Designing an antibody Fv against the putative monooxygenase YcnE

Target, YcnE: MIKIIAKNFVKKDKIEEVLKLSKELVEATVKEEGCISYEMYQDVKDNTILTMIETWENKETLTLHSQSEHFQRIVPTMSVFMEKPTEMNVYNKVL

Starting Fv, numbered sequentially along each chain: VH: QVQLKQSGPGLVQPGGSLSITCTVSGFFSLLLPIHWVRQSPGKGLEWLGVIILRGRTIYNTPFTSRLSINKDNSKSQVFFKMNSLQSNDTAIYYCARDANVYEPVIAYWGQGTLVTVSA VL: DIQMTQSPVILSVSPGERVSFSCRASQSTNLPAHWYQQRTNGSPRLLIKYNNFLESGIPSRFSGSGSGTDFTLSINSVESEDIADYYCQQRYLFPSTFGAGTKLELK

Co-folded model of the target and the binder:
Amino acid sequence: MIKIIAKNFVKKDKIEEVLKLSKELVEATVKEEGCISYEMYQDVKDNTILTMIETWENKETLTLHSQSEHFQRIVPTMSVFMEKPTEMNVYNKVL
Amino acid sequence: QVQLKQSGPGLVQPGGSLSITCTVSGFFSLLLPIHWVRQSPGKGLEWLGVIILRGRTIYNTPFTSRLSINKDNSKSQVFFKMNSLQSNDTAIYYCARDANVYEPVIAYWGQGTLVTVSA
Amino acid sequence: DIQMTQSPVILSVSPGERVSFSCRASQSTNLPAHWYQQRTNGSPRLLIKYNNFLESGIPSRFSGSGSGTDFTLSINSVESEDIADYYCQQRYLFPSTFGAGTKLELK
């Protein structure tokens, strides 16, 4: 199992646009082979921080997601709404 | 640490074939797209194609009839083959990989392979 | 296919000058551009990703801007180590395409 925490730093006037694109991304992603969970969370102290928390069966299913049509179309277009690059961490489950 | 190390010949006769092996290290290895780009004085940087997960390839249109990209995941190697080389195929050939699983931008480059086509 | 047109072909500058590199896409997309530096005998080096994000390890004198069809790379105070060829790229609409490059040279 692979866990992803992808923290997005959204421009303060672009939160609704990112949420709209992210909804489309989530709806497509949850149908993918090997997607165990795929949910976006908003930081309670800073509403411009939108974090995707994901669980994938393995490394291959994670990389299939990153190469999917919906990812390749949606994620690069969201990049212009970000204040800085996404902070992404990849974890193996150890317990 | 991501490193791309290239091999292959430096000299090809007209009509001959070019073969380059690119060895890719790092956590994702060949699970991320591996691009091939060449560079010549007349055309600058020219994208030739990409091999993605499960061996699917996309080639730049002029090269579809003579370019073949394959990989062996167990060896962490990508194999570039181009046939029917002519003098205008003289170039430096690069393999390159996307930055990260969520960063589809070419960021890691091999050292390049100079290929000279001469009679 | 999307053409990336860079101008000028050559920029001749003195150290400390501000310079800008222009890149134009043949059609408008909602997709970002990337910028690469290539020094003599070196491989391309990613400088700016997603129009305006500085790659890790790149000096802060480099910046990027633009959207749609018009993209700009800037160096706010040129240093001698910045003498190189500079390329813009669109990666996403295959075939991926690079601009023809702009050479930065010393006066």
């Amino acid at each position: 199992m692979i866990k992803i925490i992808a923290k997005n730093f959204v421009k303060k006037d672009k939160i609704e646009e990112v949420l709209k694109l992210s909804k489309e991304l989530v709806e497509a992603t949850v149908k993918e082979e090997g997607c165990i969970s795929y949910e976006m969370y908003q930081d309670v102290k800073d509403n411009t921080i939108l974090t995707m928390i994901e669980t994938w069966e393995n490394k291959e299913t994670l990389t299939l997601h990153s190469q999917s049509e919906h990812f390749q179309r949606i994620v690069p277009t969201m990049s212009v709404f970000m204040e800085k690059p996404t902070e992404m961490n990849v974890y193996n489950k150890v317990l | 640490q991501v490193q791309l190390k290239q091999s292959g010949p430096g000299l090809v006769q007209p009509g001959g074939s070019l073969s380059i092996t690119c060895t890719v290290s790092g956590f994702f290895s060949l699970l991320l797209p591996i691009h091939w780009v060449r560079q010549s004085p007349g055309k600058g940087l020219e994208w030739l194609g990409v091999i993605i997960l499960r061996g699917r390839t996309i080639y730049n249109t002029p090269f579809t009839s003579r370019l073949s990209i394959n990989k062996d995941n167990s060896k962490s190697q990508v194999f570039f083959k181009m046939n029917s080389l002519q003098s205008n195929d003289t170039a430096i050939y690069y393999c390159a990989r996307d930055a990260n699983v969520y960063e589809p931008v070419i960021a890691y480059w091999g050292q390049g392979t100079l290929v000279t086509v001469s009679a | 296919d999307i053409q990336m047109t860079q101008s000028p072909v050559i920029l001749s500058v003195s150290p400390g000058e501000r310079v800008s590199f222009s890149c134009r896409a043949s059609q408008s997309t909602n997709l970002p551009a990337h910028w690469y530096q290539q020094r003599t005998n070196g491989s391309p080096r990613l400088l700016i990703k997603y129009n305006n994000f500085l790659e890790s390890g790149i000096p802060s004198r480099f910046s990027g801007s633009g959207s749609g069809t018009d993209f700009t790379l800037s160096i706010n105070s040129v240093e001698s180590e910045d003498i190189a060829d500079y390329y813009c790229q669109q990666r996403y609409l295959f075939p991926s395409t690079f601009g023809a490059g702009t050479k930065l040279e010393l006066k």

Every structure and outcome here reflects a computed view of the interface, not a laboratory measurement.

Problem 1. How does heavy Ile52→Ser + heavy Arg54→Gly compare with the starting design, the first incumbent?

Solution. It ranks worse, so the incumbent stays. In CDR-H2, heavy Arg54 forms salt bridges with target Glu33 and Glu60 and rests against Leu64, and glycine keeps none of this. Heavy Phe27 also loses its hold on target Lys59, while heavy position 52 only grazes target Gln67 either way. The lost charge pairing is a plausible cause, though neither swap is tested alone.

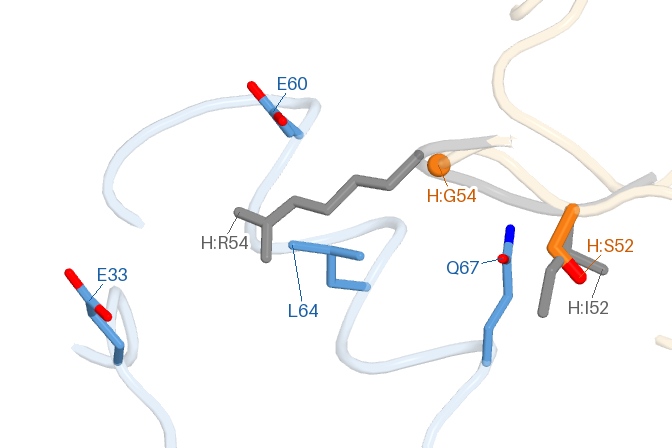
Heavy Arg54→Gly + heavy Ile52→Ser near target Glu33, Glu60, Leu64 and Gln67, with old side chains gray, new ones orange and target residues blue. Dashes in these pictures mark polar contacts in a single prediction; the description keeps to bonds found in a majority of the models.

Problem 2. What follows from heavy Tyr102→Pro + light Pro32→Leu?

Solution. The design ranks far worse and is dropped. In the incumbent, heavy Tyr102 of CDR-H3 hydrogen-bonds to target Glu54 and nestles among residues including Ile4, Leu62, Phe71 and Met88, while light Pro32 of CDR-L1 meets target Pro76. The variant cannot be placed reliably on the target, so its contacts are unknown. Adding or removing a proline could reshape either loop.

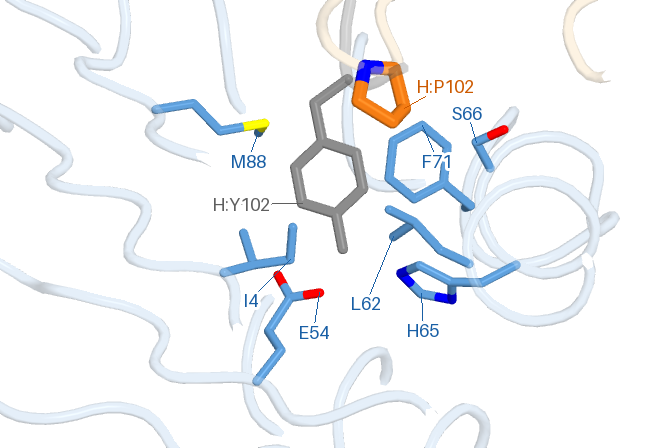
Heavy Tyr102→Pro among target Ile4, Glu54, Leu62, Phe71 and Met88.

Problem 3. Where does heavy Gly55→Asp + light Asn30→Gly rank?

Solution. It ranks better and becomes the incumbent. Heavy position 55 in CDR-H2 has no lasting contact before or after. Light Asn30 skims target Thr77, and the glycine skims Thr77 and Val80. Such faint contacts do not explain the gain, and neither swap can take the credit alone.

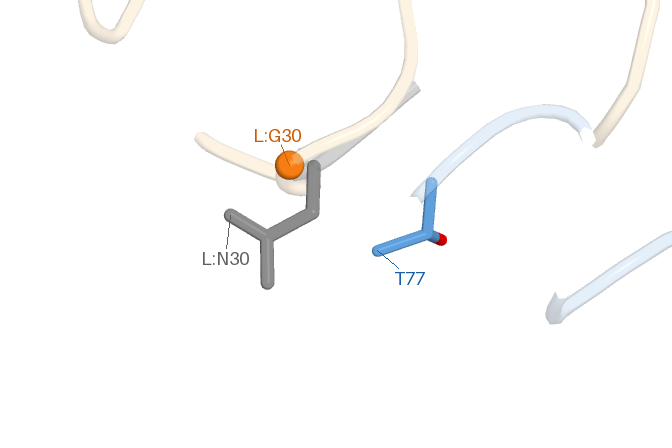
Light Asn30→Gly beside target Thr77.

Problem 4. How does light Tyr92→Glu fare?

Solution. This step ranks worse, and tyrosine stays. Both side chains at this CDR-L3 position lie against target Pro76, and the variant adds a contact between heavy Phe28 and target Leu62. No lost contact accounts for the result, but a carboxylate may suit the nonpolar proline ring less well than an aromatic face does.

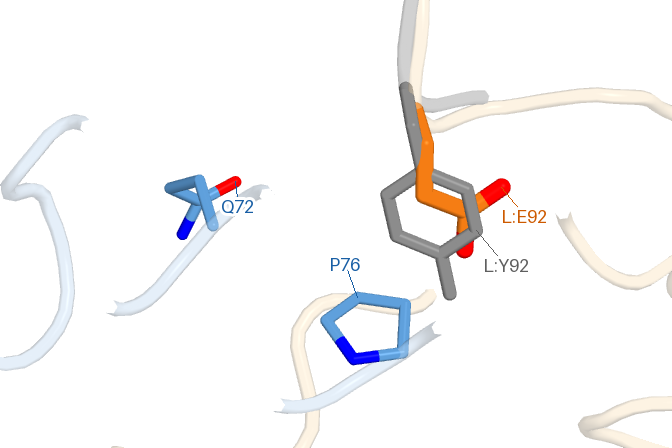
Light Tyr92→Glu near target Gln72 and Pro76.

Problem 5. What about light Tyr92→Thr?

Solution. It also ranks worse and is set aside. Threonine only brushes target Gln72 and Pro76, and heavy Phe28 again gains target Leu62. Since a charged and a neutral replacement both fall short, the tyrosine's size or ring probably matters in this incumbent.

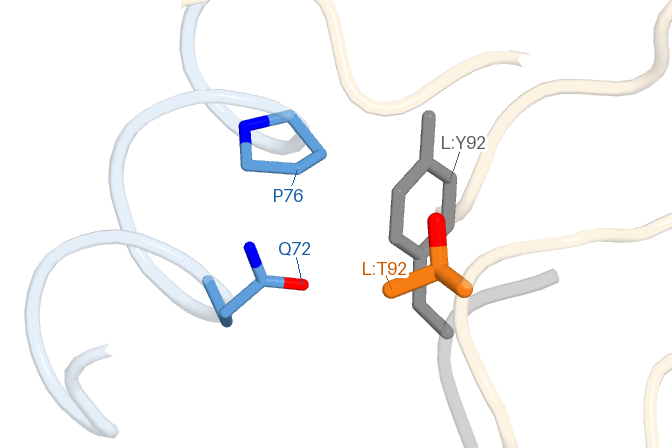
Light Tyr92→Thr near target Gln72 and Pro76.

Problem 6. What is the effect of heavy Phe28→Leu + light Asn52→Ser?

Solution. The pair ranks better and is carried forward. Heavy Phe28 in CDR-H1 leans on target Lys59 and Thr63, whereas leucine finds no stable partner, and heavy Phe27 stops resting on Lys59 too. Light position 52 in CDR-L2 stays out of contact. The contacts leave the gain unexplained, though they suggest this aromatic patch is dispensable.

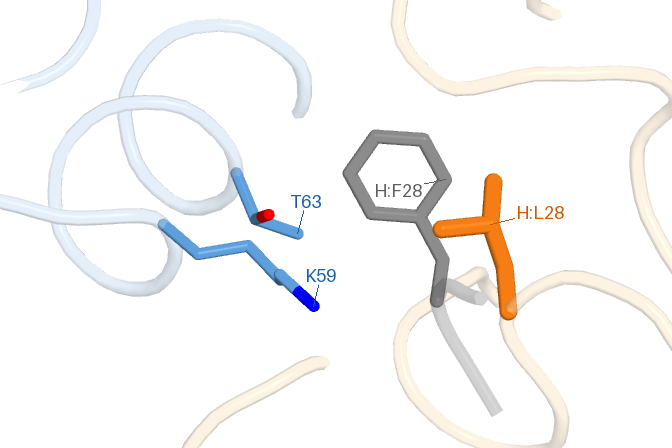
Heavy Phe28→Leu beside target Lys59 and Thr63.

Problem 7. How does heavy Leu31→Asn + heavy Val101→His compare?

Solution. It ranks far worse, and neither swap is kept. Both positions retain their backbone hydrogen bonds, to target Gln67 and Ser66 respectively. Asparagine gives up the leucine's contact with target Lys59, while histidine gains packing and a hydrogen bond at target Thr63. Next door, however, heavy Tyr102 loses target Glu54 and His65. The bulkier histidine may unseat its neighbor, although the asparagine could share the blame.

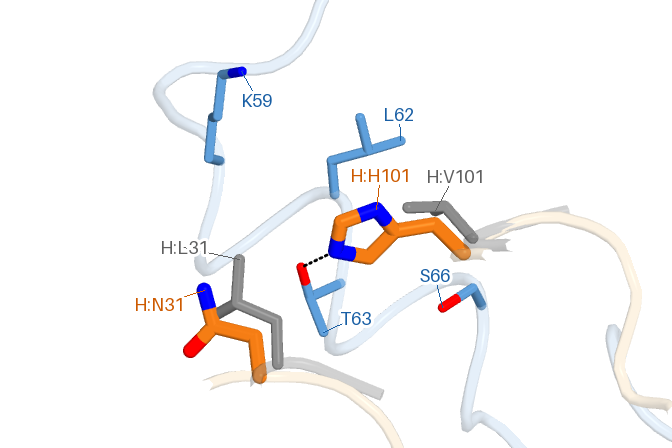
Heavy Val101→His + heavy Leu31→Asn near target Lys59, Leu62, Thr63 and Ser66.

Problem 8. What happens with light Pro32→Tyr?

Solution. The result ranks far worse, so proline remains. Proline sits against target Pro76 and Val80, while tyrosine meets Pro76 and Ser79. Contacts shift across both chains: light Leu31 gains a backbone hydrogen bond to target Ser79, but heavy Val101 loses its bond to target Ser66 and heavy Pro104 leaves target Phe71. A large ring against this helix probably forces the whole Fv to sit differently.

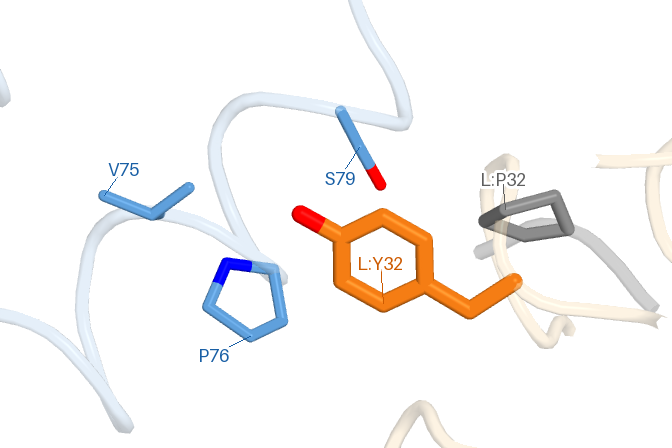
Light Pro32→Tyr near target Val75, Pro76 and Ser79, with the old binder laid onto the new pose.

Problem 9. Where does heavy Pro33→Ser + light Phe53→Leu land?

Solution. It ranks far worse and is discarded. Light Phe53 in CDR-L2 spans target Met82, Glu83, Lys84 and Pro85, but leucine reaches only Lys84. Serine weakens the contact heavy Pro33 makes with target Gln67, and heavy Tyr102 loses target His65 and Ser66. Despite new contacts elsewhere, losing the broad ring, the rigid proline or both appears costly.

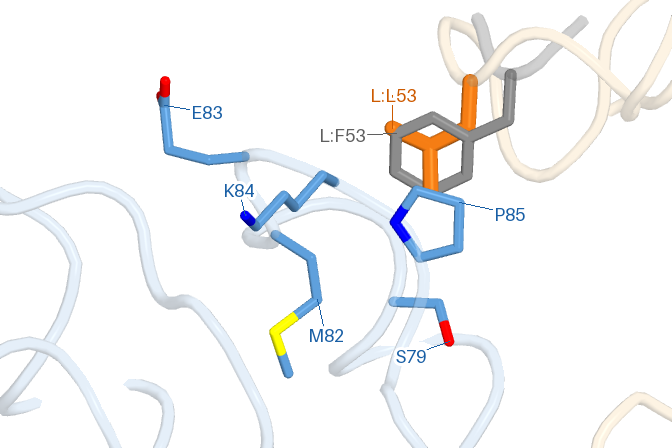
Light Phe53→Leu beside target Ser79 and Met82 through Pro85.

Problem 10. How does light Gly30→Leu rank?

Solution. Worse than the incumbent, which keeps its glycine. Either residue makes only glancing contact with target Thr77 and Val80, so the contacts offer no explanation. Glycine may permit a CDR-L1 backbone shape that leucine adopts less easily.

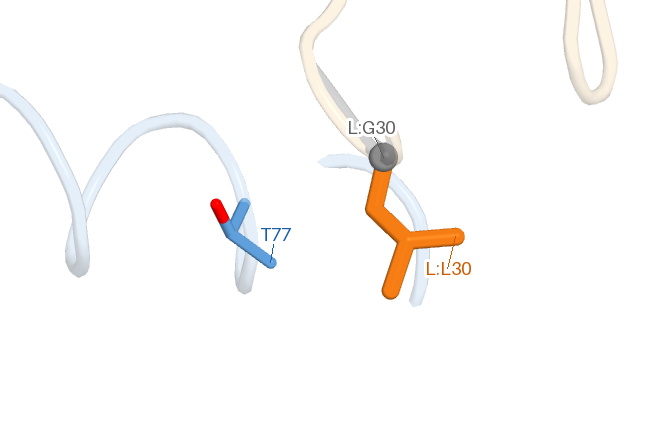
Light Gly30→Leu beside target Thr77.

Problem 11. What comes of heavy Leu53→Thr + heavy Tyr102→Lys?

Solution. This step ranks worse and is not kept. Lysine forms a salt bridge with target Glu54 and still reaches Phe71 and Met88, but lacks the tyrosine's contacts with Leu62, His65 and Ser66. In CDR-H2, threonine keeps target Leu64 while losing Glu60, Thr63 and the backbone hydrogen bond to Gln67. The new salt bridge apparently cannot offset the combined losses.

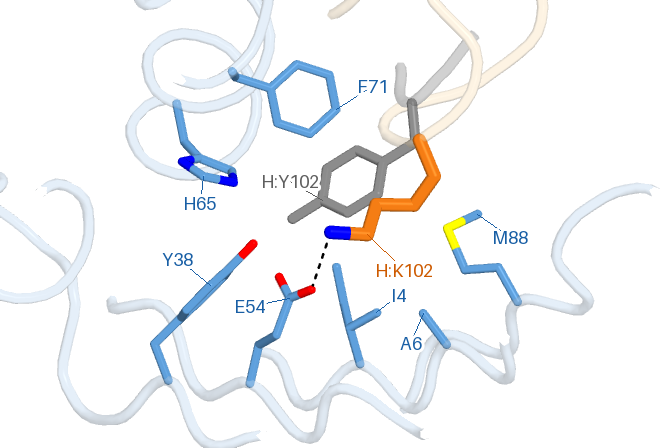
Heavy Tyr102→Lys among target Ile4, Glu54, His65, Phe71 and Met88.

Problem 12. How does light Pro95→Arg fare?

Solution. It ranks better, giving a new incumbent. Neither residue engages the target steadily, but the neighbors in CDR-L3 change partners. Light Leu93 now meets target Gln72 and Arg73, light Phe94 meets target Gln67, and light Tyr92 releases target Pro76. Replacing the proline probably lets the loop settle differently against the target's helices.

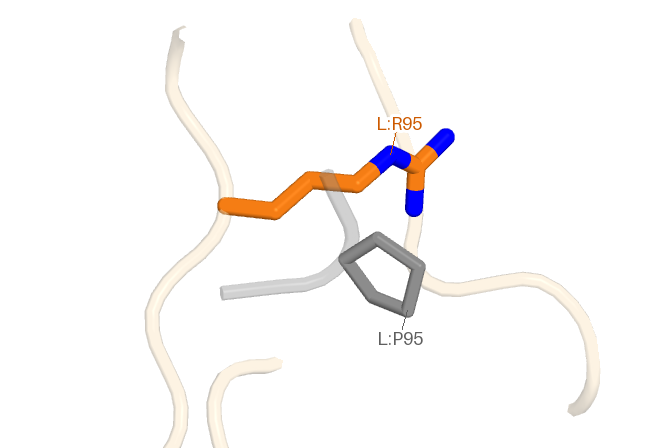
Light Pro95→Arg, with no target residue near enough to be drawn.

Problem 13. What does heavy Tyr102→Gln do?

Solution. It ranks about the same, and tyrosine is retained. Of the tyrosine's partners, glutamine keeps only target Met88, and heavy Val101 loses its backbone bond to target Ser66. Heavy Pro104 gains target Gln72 and Pro76, which may compensate. For all its contacts, the tyrosine is replaceable here, a reason for caution in blaming the earlier paired setbacks on losing those contacts.

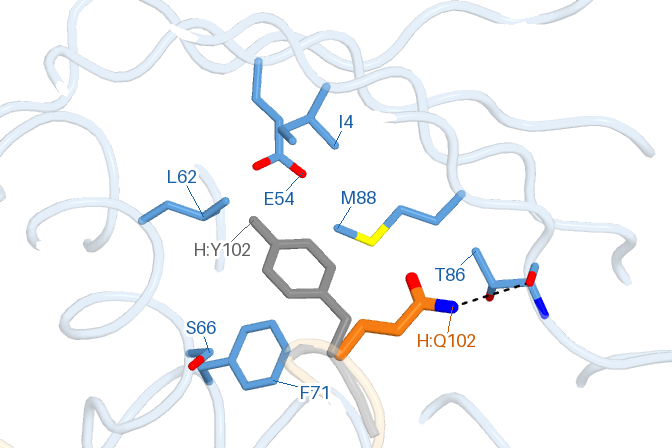
Heavy Tyr102→Gln among target Glu54, Leu62, Ser66, Phe71 and Met88.

Problem 14. Where does light Thr29→Gly + light Gly30→Asn rank?

Solution. Roughly level with the incumbent, which stands. Light position 29 has no lasting contact in either form. The restored asparagine sits more firmly against target Thr77 and Val80 than glycine does, and heavy Pro104 gains target Pro76, yet the added contact brings no clear benefit.

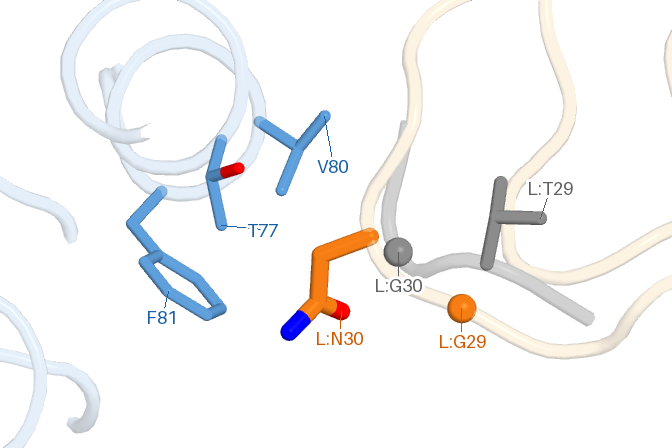
Light Gly30→Asn + light Thr29→Gly near target Thr77, Val80 and Phe81.

Problem 15. What follows from heavy Leu28→Phe + light Phe53→Trp?

Solution. The ranking is essentially unchanged, so neither swap is adopted. Heavy Leu28 only grazes target Lys59, and the restored phenylalanine has no steady partner. Tryptophan keeps target Met82, Lys84 and Pro85, trading Glu83 for Ser79. This fits the idea that either aromatic ring can cover the stretch.

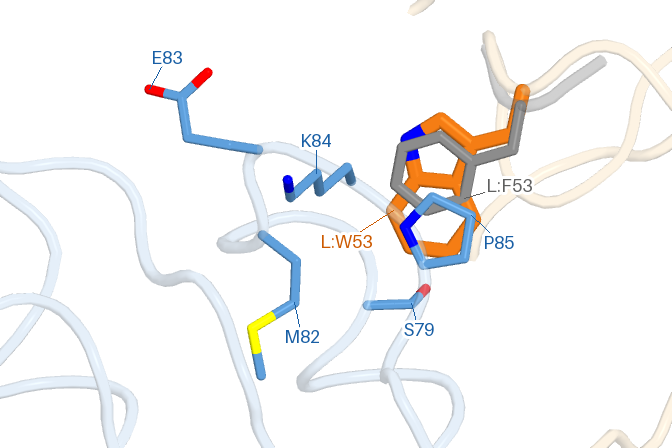
Light Phe53→Trp beside target Ser79 and Met82 through Pro85.

Problem 16. How does heavy Leu53→Gly compare?

Solution. It ranks on a par with the incumbent, and leucine stays. Glycine loses target Thr63 and Leu64 but keeps the backbone hydrogen bond to Gln67, which needs no binder side chain. Heavy Arg54 loses target Glu33 and Leu64, while heavy Leu28, Leu31 and Val101 pick up target Lys59, Thr63 and Met88, respectively. These gains may balance the losses.

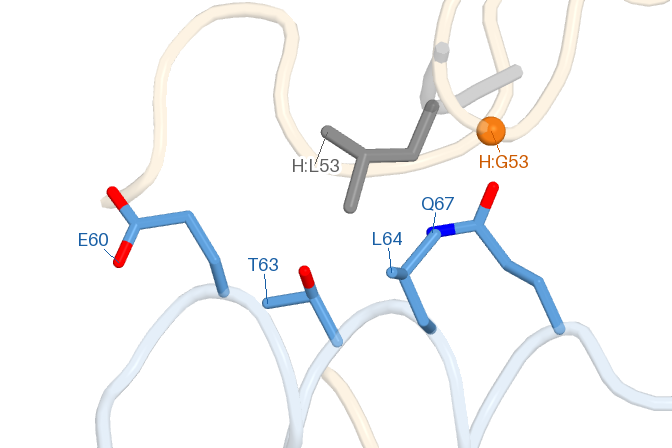
Heavy Leu53→Gly near target Glu60, Thr63, Leu64 and Gln67.

Problem 17. What happens with heavy Ile52→His + heavy Leu53→Asn?

Solution. This step ranks about the same, leaving the incumbent in place. Histidine, like isoleucine, only skims target Gln67. Asparagine gives up target Thr63, lies against Leu64 and Gln67, and preserves the backbone bond to Gln67. That bond survives in both tolerated variants at heavy position 53 and is absent with threonine, hinting that it matters more than the side chain's packing.

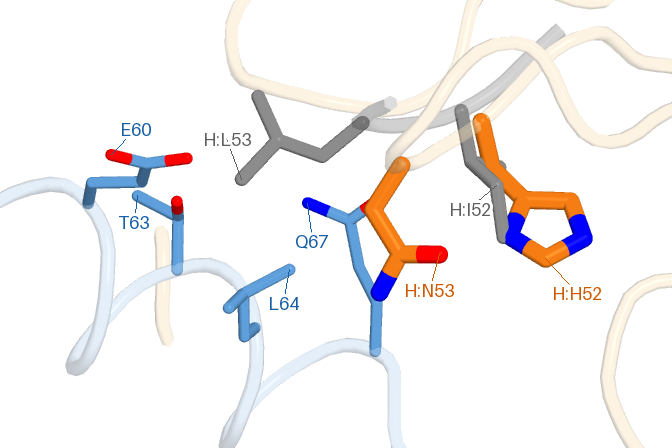
Heavy Leu53→Asn + heavy Ile52→His near target Glu60, Thr63, Leu64 and Gln67.

The best design overall is the incumbent from step 12, carrying heavy Phe28→Leu + heavy Gly55→Asp + light Asn30→Gly + light Asn52→Ser + light Pro95→Arg. It ranks far better than the start, and its interface is predicted with confidence.

Final Fv: VH: QVQLKQSGPGLVQPGGSLSITCTVSGFLSLLLPIHWVRQSPGKGLEWLGVIILRDRTIYNTPFTSRLSINKDNSKSQVFFKMNSLQSNDTAIYYCARDANVYEPVIAYWGQGTLVTVSA VL: DIQMTQSPVILSVSPGERVSFSCRASQSTGLPAHWYQQRTNGSPRLLIKYNSFLESGIPSRFSGSGSGTDFTLSINSVESEDIADYYCQQRYLFRSTFGAGTKLELK

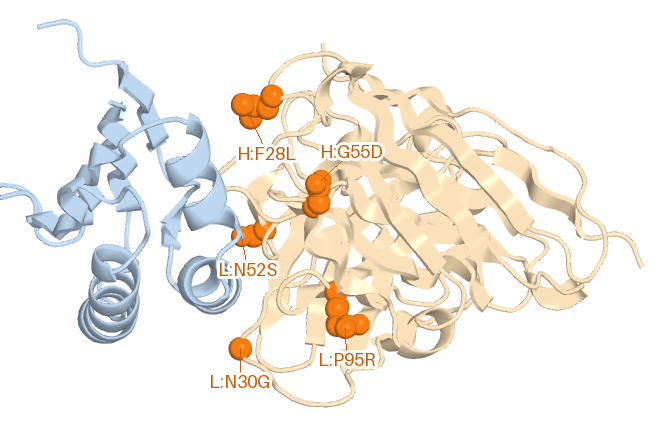
The whole final complex, with the target pale blue, the binder pale orange and side chains that differ from the start shown as orange spheres.

On the heavy chain, the predictions favor backbone hydrogen bonds from Leu31 and Leu53 to target Gln67 and from Val101 to target Ser66, with heavy Pro33 also resting on Gln67. They appear to favor a positive side chain at heavy position 54, facing target Glu33 and Glu60, although the Glu33 bridge can be spared. Heavy Tyr102 fills the site around target Glu54, Phe71 and Met88, but glutamine ranks similarly, and heavy position 53 tolerates glycine or asparagine.

On the light chain, the predictions favor compact Pro32 against target Pro76 and Val80, and probably an aromatic ring at position 53 across target Met82 through Pro85. Light Arg91 hydrogen-bonds to target Gln72, and arginine in place of light Pro95 seems to bring the nonpolar Leu93 and Phe94 onto the target. None of the retained swaps makes firm contact itself, so positions beside the interface deserve attention.

The clearest things to avoid are tyrosine at light position 32, leucine at light position 30 and, at least alongside light Pro95, glutamate or threonine at light position 92. On evidence from paired swaps only, the predictions also disfavor proline or lysine at heavy position 102, histidine at heavy position 101, and giving up heavy Pro33, heavy Arg54 or the aromatic ring at light position 53.